Minibinder design against the ribonuclease VapC

The starting design is a 64-residue minibinder that lays two strands, their adjoining loops and its second helix against a largely helical surface of VapC, a ribonuclease from Actinomycetota. Every structure and outcome here is computed, and no affinity has been measured.

Target sequence: MSAQLVVVDSSVAVKWFVHEGENHVPAALDLLQGHLDGVVTLAAPEHLRLEVLNALRYRKLDDVHLLEAADRLDLVQLQWFAVDGALARSAVALSGKYPLTIYDAVFTALAKRLDCDLVTDDRQFAESGACQVRALG

Starting binder sequence: SIEELEEKAKEILKELGLENIFDVEAYVADGKRVVQVMPIAYPNEEIKRKAREWRKRVDKLLEQ

Backbone model:
């Protein structure tokens, strides 16, 4: 029996690596711990890897810490989904209907495909109404 | 102290044979003490059972 499935975005995953200036860090860590324990399954599209690293670069992490974060994120073993043609087409449709970039709409499209919540700390997803959103915290 | 909490959490990792699979850091976030593990090797299903036991023991430390 598989654990409950949710999609996470970079606003959640970044909190696993930095906490200065971040809100809801304990809630983000609870999700990570649940995933590592097998109580919940965290899913994400593959481009989340780059979004997390880019956000950490913006936070001024140096190359050594960025490489460590990339390795750690891989070791977490999120349930990864390729951004295939069907997911990309869904993201285009959602981006045309809701105020989301195509990059953001991929998260929404994946949550809809998996029929699960998107867990996020980014209010744009909740305000859009494009999928079921669970606010972090 | 946070340093004592981190060391106790590391000791529990060693007791459960997890020290080569996870590392641990303790800190304060949002006014709460948190103890975070991150993998340093790929976990498997047996490791997940041990991780649940580790978390149970760490939760008791946090209640003190």
């Amino acid at each position: 029996m598989s654990a409950q499935l949710v999609v996470v975005d970079s606003s959640v995953a970044v909190k696993w690596f930095v906490h200065e200036g971040e809100n809801h860090v304990p809630a983000a860590l609870d999700l990570l711990q649940g995933h590592l324990d097998g109580v919940v399954t965290l899913a994400a599209p593959e481009h989340l890897r780059l979004e997390v690293l880019n956000a950490l670069r913006y936070r001024k992490l140096d190359d050594v810490h960025l490489l460590e974060a990339a390795d750690r994120l891989d070791l977490v073993q999120l349930q990864w989904f390729a951004v295939d043609g069907a997911l990309a087409r869904s993201a285009v449709a959602l981006s045309g209907k809701y105020p989301l970039t195509i990059y953001d709409a991929v998260f929404t499209a994946l949550a809809k495909r998996l029929d699960c919540d998107l867990v996020t700390d980014d209010r744009q997803f909740a305000e859009s109404g494009a999928c079921q959103v669970r606010a972090l915290g | 102290s946070i340093e004592e909490l981190e060391e106790k959490a590391k000791e529990i990792l060693k007791e459960l044979g997890l020290e080569n699979i996870f590392d641990v850091e303790a800190y304060v976030a949002d006014g709460k003490r948190v103890v975070q593990v991150m993998p340093i090797a790929y976990p498997n299903e047996e490791i997940k059972r041990k991780a649940r036991e580790w978390r149970k023991r760490v939760d008791k430390l946090l209640e003190q």

The binder's strands cover the target's Phe17, His19, Val25, Pro26, Leu29, Leu36, Leu75 and Val76, with a salt bridge from binder Asp23 to target Arg72. Its second helix rests on the target's Gln33 and Asp37. Mutations always refer to the binder, and each trial is made from, and compared with, the best design so far.

Trial 1. R55E replaces an arginine in the second helix that lies against target Gln33 and hydrogen bonds to it. The mutation is predicted to be strongly deleterious, and the variant has no reliable placement on the target. Glutamate is shorter and reverses the charge near target Asp37, so lost reach and repulsion are both plausible causes.

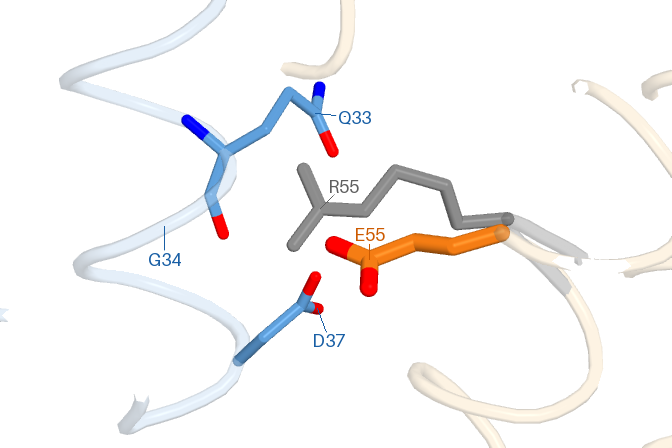
R55E laid onto the earlier design's pose near target Gln33 and Asp37, with the old side chain gray, the new one orange and target residues blue. Throughout, dashed lines are the polar contacts of just the one model drawn; the text counts only contacts that most of the models share.

Trial 2. I40V+A41L+P43V+K48I changes three loop residues that graze the target around Leu75, plus a lysine resting on target Asp37. The variant is expected to be a much weaker binder, with no dependable pose. Removing a positive charge beside the aspartate may hurt, though the loop changes could matter as much.

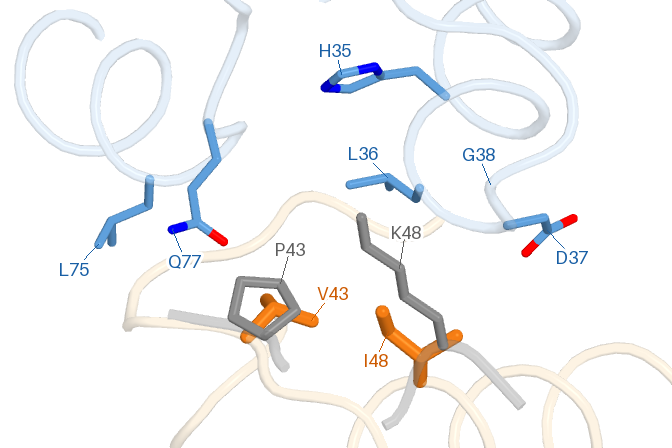
K48I and P43V, with target Asp37, Leu75 and Gln77.

Trial 3. M38K+P39Q+A41I alters Met38, which contacts target Phe17 and Arg72, Pro39, which sits on target Leu75 and Val76, and the more peripheral Ala41. The combination is predicted to be highly deleterious, leaving the binding mode uncertain. It probably suffers from putting polar groups on a greasy patch and a lysine beside the target's arginine.

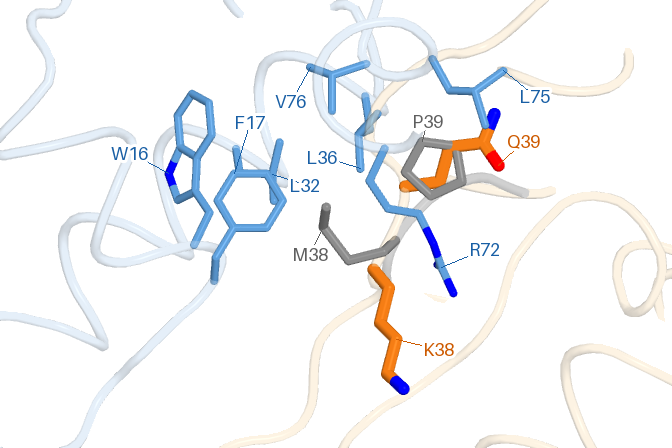
M38K and P39Q on the earlier design's pose, near target Phe17, Arg72, Leu75 and Val76.

Trial 4. Y27F+D30P+K48E+W54Y changes residues along the interface. Tyr27 touches target His19, Asp30 hydrogen bonds to the backbone of target His24 and Val25, Lys48 meets target Asp37, and Trp54 brushes target Gln33. Predicted binding falls sharply, and no convincing complex emerges. Proline cannot reproduce the aspartate's hydrogen bonds, and Glu48 would face a like charge, but neither effect is isolated.

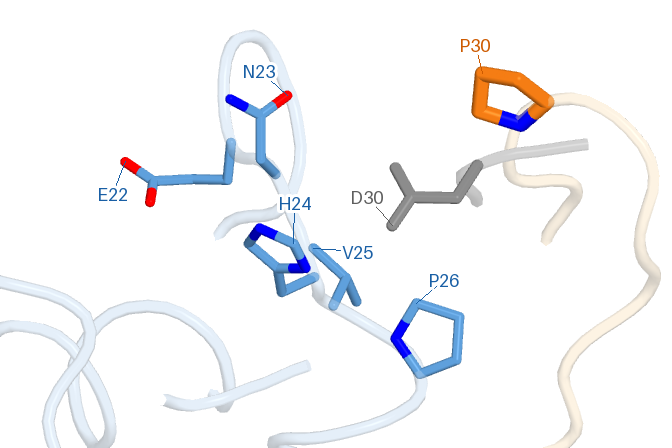
D30P on the earlier design's pose, beside target His24, Val25 and Pro26.

Trial 5. Y27N puts a small amide in place of the ring lying against target His19. The mutation is predicted to be neutral and is not carried forward. Asn27 hydrogen bonds to that histidine, the backbone of binder Met38 gains a hydrogen bond to target Arg72, and binder Ala29 loses contact with target Pro26. These exchanges seem to balance, suggesting that position 27 does not need an aromatic ring.

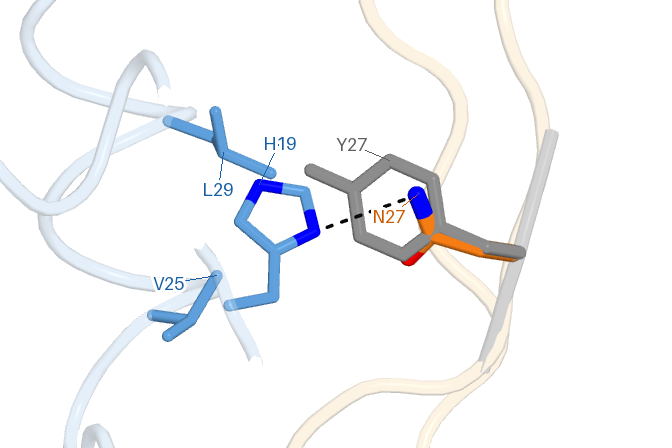
Y27N, with target His19, Val25 and Leu29.

Trial 6. A41I+Y42D+P43R+R55T rewrites the loop and shortens the arginine that meets target Gln33. In that loop, Tyr42 hydrogen bonds to target Asp74 and covers target Leu75 and Gln77, while its neighbors make only glancing contact. A far weaker binder is expected, and its position cannot be established. Losing Arg55 is a likely contributor given trial 1, and Asp42 could also repel target Asp74.

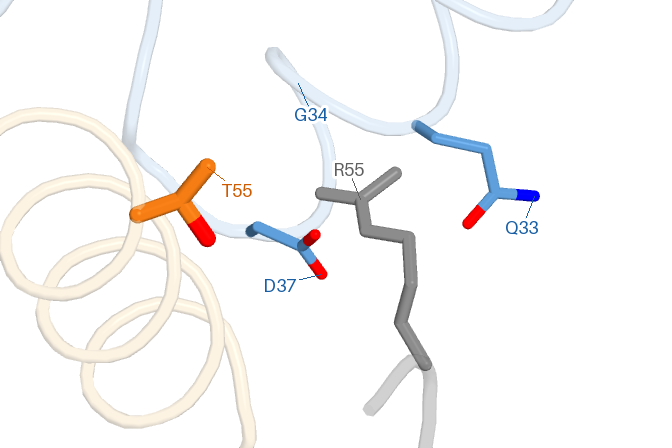
R55T on the earlier design's pose, near target Gln33 and Asp37.

Trial 7. P39W+Y42L+R52Y replaces the proline on target Leu75 and Val76, the tyrosine bonded to target Asp74, and an arginine that hydrogen bonds to the backbone of target Asp37. Together they are predicted to be strongly deleterious, with no trustworthy pose. Tryptophan may be too large for the proline's place, and tyrosine lacks the arginine's charge.

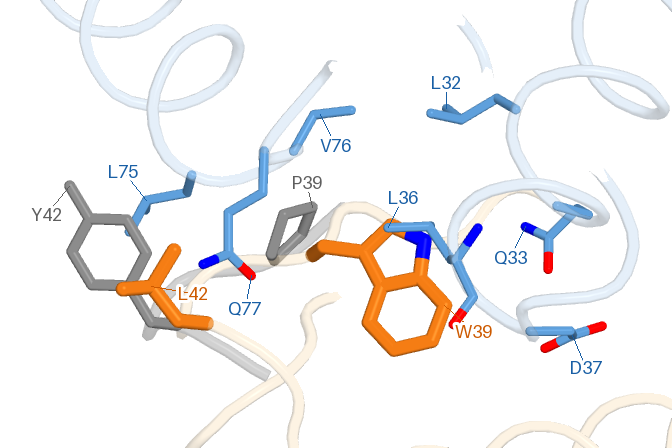
P39W and Y42L on the earlier design's pose, with target Leu36, Leu75, Val76 and Gln77.

Trial 8. Y27K+V34A+Q36R+I40F changes Tyr27 on target His19, Val34 on target Pro26 and Leu29, and Ile40 at the edge of target Arg72 and Leu75. It also replaces Gln36, which touches target Leu29 and hydrogen bonds to the backbone of target Trp16. The variant is expected to bind much more weakly and finds no clear placement. Two long cations and a trimmed valine may suit this mostly nonpolar surface poorly.

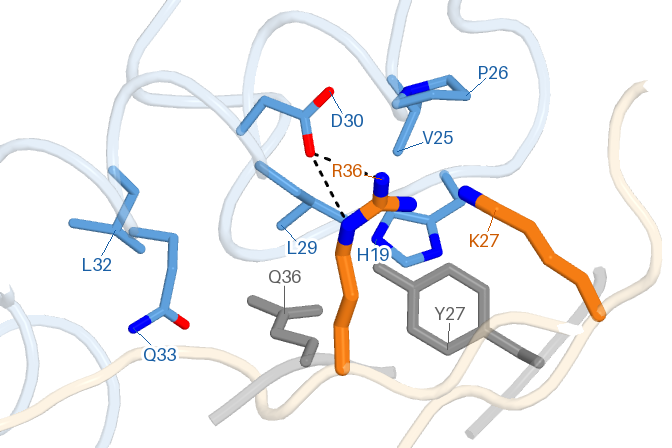
Q36R and Y27K, with target His19, Val25 and Leu29.

Trial 9. R52E reverses the charge of the arginine that lies on target Asp37 and bonds to its backbone. This single mutation is predicted to be severely deleterious, and the complex is no longer modelled with confidence. Glutamate cannot donate that hydrogen bond and brings a negative charge up to the aspartate. As in trial 1, this face of the helix appears to disfavor acids.

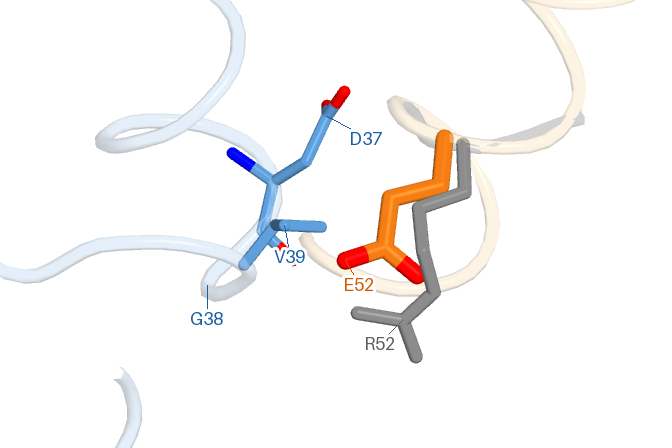
R52E on the earlier design's pose, beside target Asp37, Gly38 and Val39.

Trial 10. A51L enlarges a residue of the second helix that only just reaches target Asp37. The mutation is predicted to be strongly beneficial, and the variant becomes the best design so far. Leu51 packs against target Leu36 and Asp37. Binder Lys48 also gains contact with target Gly38, while binder Lys32 eases away from target Pro26. Leucine probably fills space that alanine left open, and it is well suited to a helix.

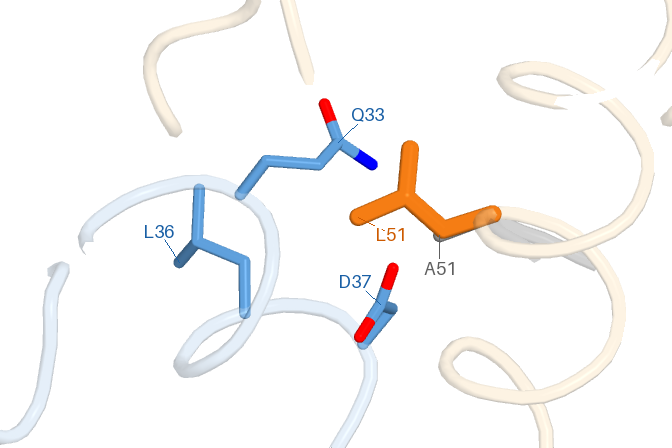
A51L, with target Gln33, Leu36 and Asp37.

Trial 11. Y27F+P43N+W54F removes the hydroxyl from Tyr27, which now hydrogen bonds to target His19 and touches target Leu29. It also swaps Pro43 and Trp54, which skim the target near Gln77 and Gln33 respectively. A much weaker binder is expected, with no settled pose. The contacts do not readily explain so large a loss, which could involve the binder's own fold.

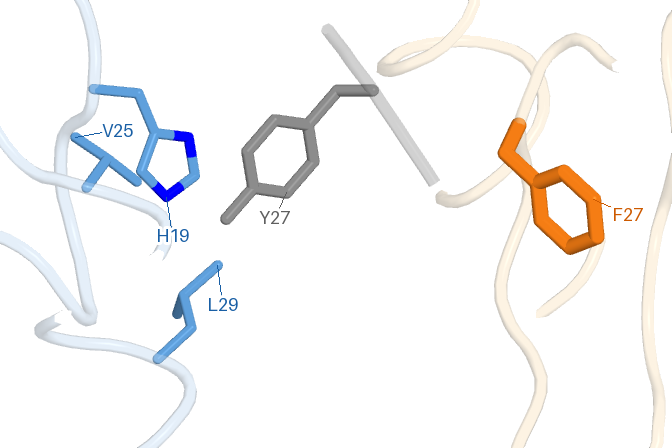
Y27F on the earlier design's pose, near target His19, Val25 and Leu29.

Trial 12. A29H+D30Q+P39A+L51F alters Ala29 on target Val25 and Pro26, Asp30 at the backbone of target His24 and Val25, and Pro39 and Leu51, which both touch target Leu36. The set is predicted to be highly deleterious and yields no credible complex. Larger side chains at 29 and 51 may crowd the interface while Ala39 covers less of it, but their effects cannot be separated.

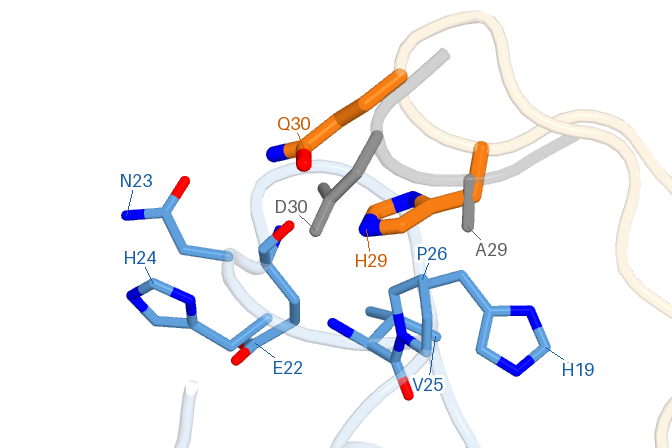
D30Q and A29H on the earlier design's pose, with target His24, Val25 and Pro26.

Trial 13. F22D+E25Y+M38Y+P43N replaces Phe22 on target Leu36 and Met38 on target Phe17 and Arg72, along with Glu25 and Pro43, which lightly touch target His19 and Gln77 respectively. Expected binding is far weaker, and the placement is unresolved. Aspartate is a poor partner for leucine, and a rigid tyrosine may not fit where flexible methionine does.

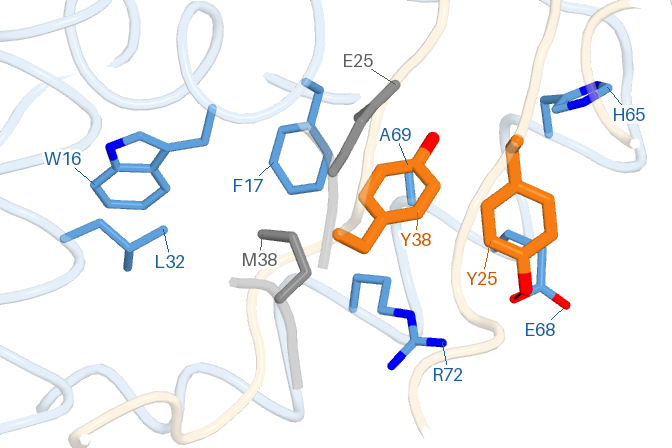
M38Y and E25Y, with target Trp16, Phe17 and Arg72.

Trial 14. A29K+K32L+A41M lengthens the alanine on target Val25 and Pro26 and changes two residues with marginal contacts, to target Pro26 and Leu75 respectively. The combination is predicted to be deleterious. Lys29 keeps contact with target Val25 and hydrogen bonds to the backbone of target His19 and Glu22, while Leu32 and Met41 stay marginal. However, binder Asp30 loses its hold on target His24 and Pro26, and binder Phe22 leaves target Leu36. The new bonds seem to come at the cost of the existing fit.

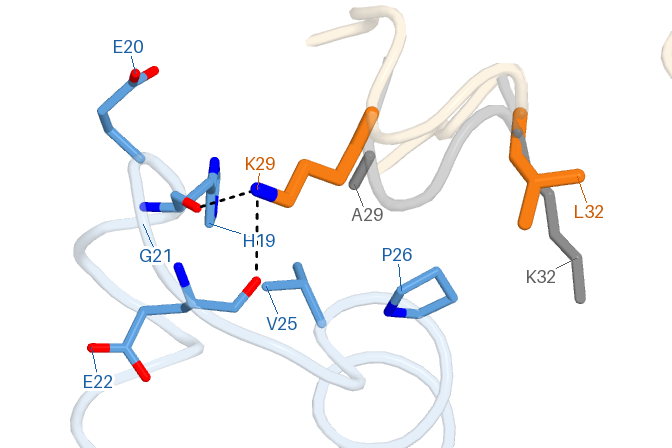
A29K and K32L, with target His19, Glu22, Val25 and Pro26.

Trial 15. Y27L+P43S+D59E changes the tyrosine on target His19 and Leu29, the proline skimming target Leu75 and Gln77, and an aspartate with no steady target contact. The variant is expected to be a stronger binder, and all three mutations are carried forward. Leu27 rests on target His19, the Ser43 backbone hydrogen bonds to target Gln77, and Glu59 stays clear of the target. Binder Gln36 gains a hydrogen bond to target His19, and binder Arg55 forms salt bridges with target Asp30 and Asp37. These polar gains may outweigh the contacts lost between binder Val34 and target Leu29 and between binder Lys48 and target Gly38, though no one mutation can be credited.

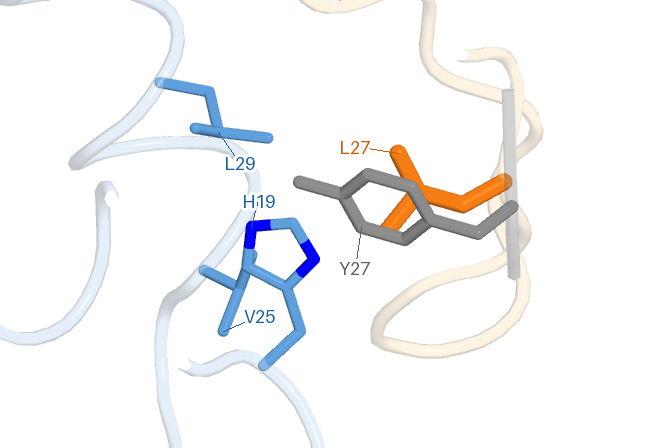
Y27L, with target His19, Val25 and Leu29.

Trial 16. E7K+Q36A+A41E+Y42R changes Glu7, which has no steady target contact, and Ala41, which grazes target Leu75. It also replaces Gln36, hydrogen bonded to target His19 and the Trp16 backbone, and Tyr42, bonded to target Asp74. The set is predicted to be beneficial and gives the new best design so far. Ala36 keeps the glutamine's contact with target Leu29, Glu41 and Arg42 touch the target only lightly, and Lys7 stays away. With three hydrogen bonds gone, the contacts do not explain the gain, but those bonds appear dispensable here.

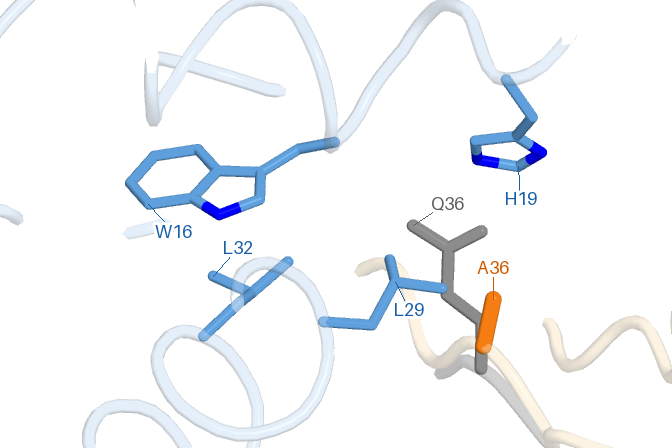
Q36A, with target Trp16, His19 and Leu29.

Trial 17. E25S+N44D+L51I+W54Y swaps the leucine on target Leu36 and Asp37 for its isomer. Of the other residues replaced, Glu25 brushes target His19, Trp54 brushes target Gln33, and Asn44 has no lasting contact. The variant is expected to be a much weaker binder. Ile51 only skims target Gln33 and Asp37, the other three new residues make no steady contact, and binder Lys48 comes off target Asp37. Isoleucine branches closer to the backbone and may be the wrong shape to reach target Leu36, although it is not tested alone.

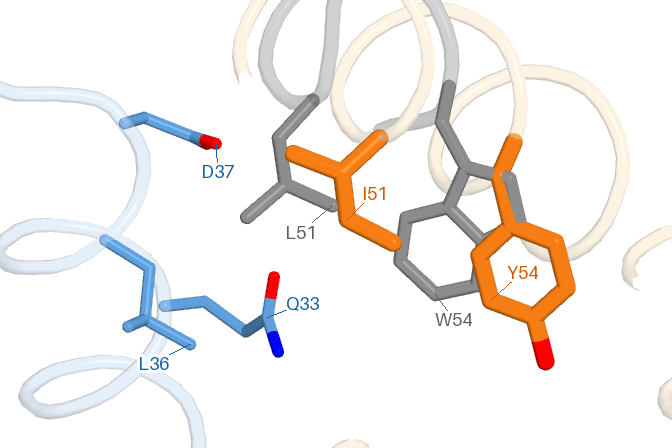
L51I and W54Y, with target Gln33, Leu36 and Asp37.

Trial 18. L51Y puts an aromatic ring in place of the leucine on target Leu36 and Asp37. It is predicted to be strongly deleterious, leaving no reliable pose. Taken with the alanine and isoleucine variants, this suggests a space that leucine fills well and a long, rigid ring overfills.

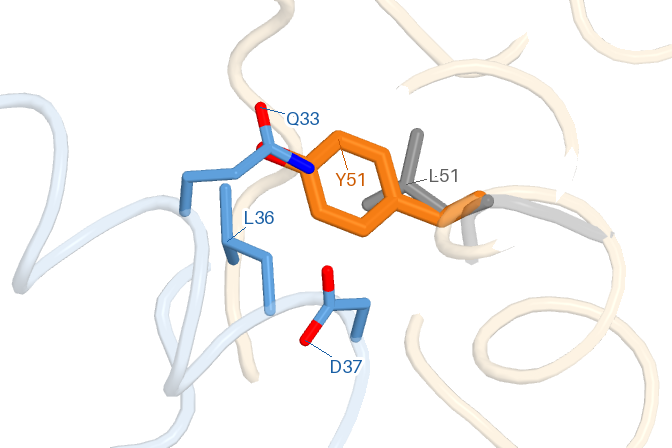
L51Y on the earlier design's pose, near target Gln33, Leu36 and Asp37.

Trial 19. D30W replaces the binder's loop aspartate, which hydrogen bonds to the backbone of target His24 and lies against target Pro26. A far weaker binder is expected, and its binding mode is uncertain. Tryptophan is bulky and cannot accept that hydrogen bond, so the site probably favors a small acceptor. The proline and glutamine variants agree with this, though both carry other mutations.

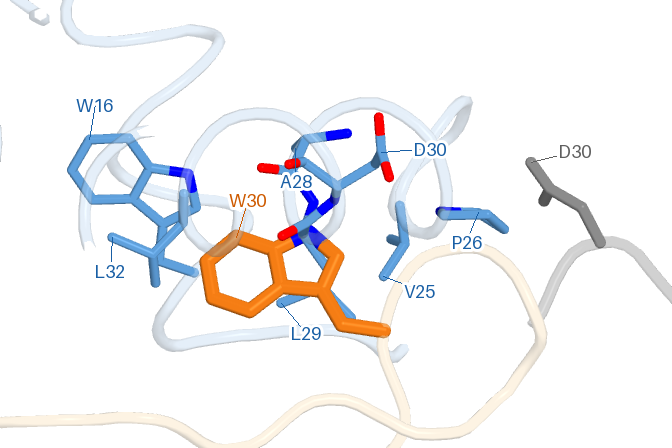
D30W on the earlier design's pose, with target Val25, Pro26 and Leu29.

The best design overall comes from trial 16 and carries E7K+Y27L+Q36A+A41E+Y42R+P43S+A51L+D59E. It is predicted to be a much stronger binder than the starting design, and its interface is modelled with confidence.

Final binder sequence: SIEELEKKAKEILKELGLENIFDVEALVADGKRVVAVMPIERSNEEIKRKLREWRKRVEKLLEQ

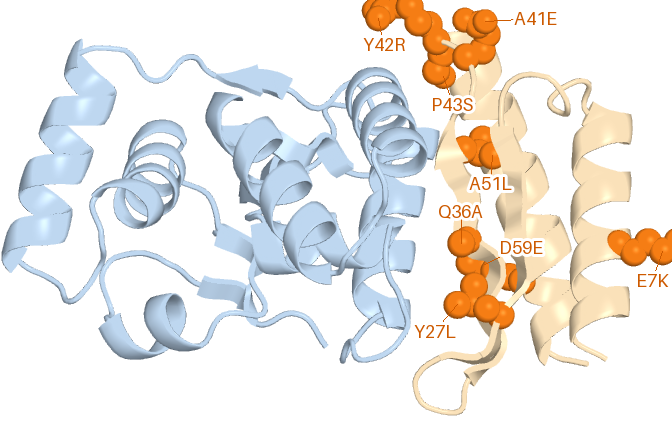
The whole final complex, with the target pale blue, the binder pale orange and side chains that differ from the start as orange spheres.

The clearest preferences in the predictions lie on the binder's second helix. They favor leucine at 51 against target Leu36 and Asp37, surrounded by positive side chains: Lys48 and Arg52 on target Asp37, and Arg55 on target Gln33 with a salt bridge to target Asp30. At the other end of the site, they favor keeping the binder's own Asp30 bonded to the backbone of target His24.

Along the strands, the predictions favor small or medium nonpolar side chains, although this evidence comes mostly from combined mutations. Binder Leu27 meets target His19, Ala29 and Val34 cover target Pro26, and Ala36 meets target Leu29. Binder Met38 lies on target Trp16, Phe17 and Arg72, and binder Pro39 on target Leu36, Leu75 and Val76. The binder's loop at 41 to 43 tolerates polar residues, with the Ser43 backbone bonding to target Gln77.

The predictions argue against acids at binder positions 52 and 55, tyrosine at 51 and tryptophan at 30. More tentatively, they disfavor isoleucine or phenylalanine at 51, larger residues at 29, and replacing Met38 or Pro39. Extra hydrogen bonds are not favored when they come with a loss of the existing fit.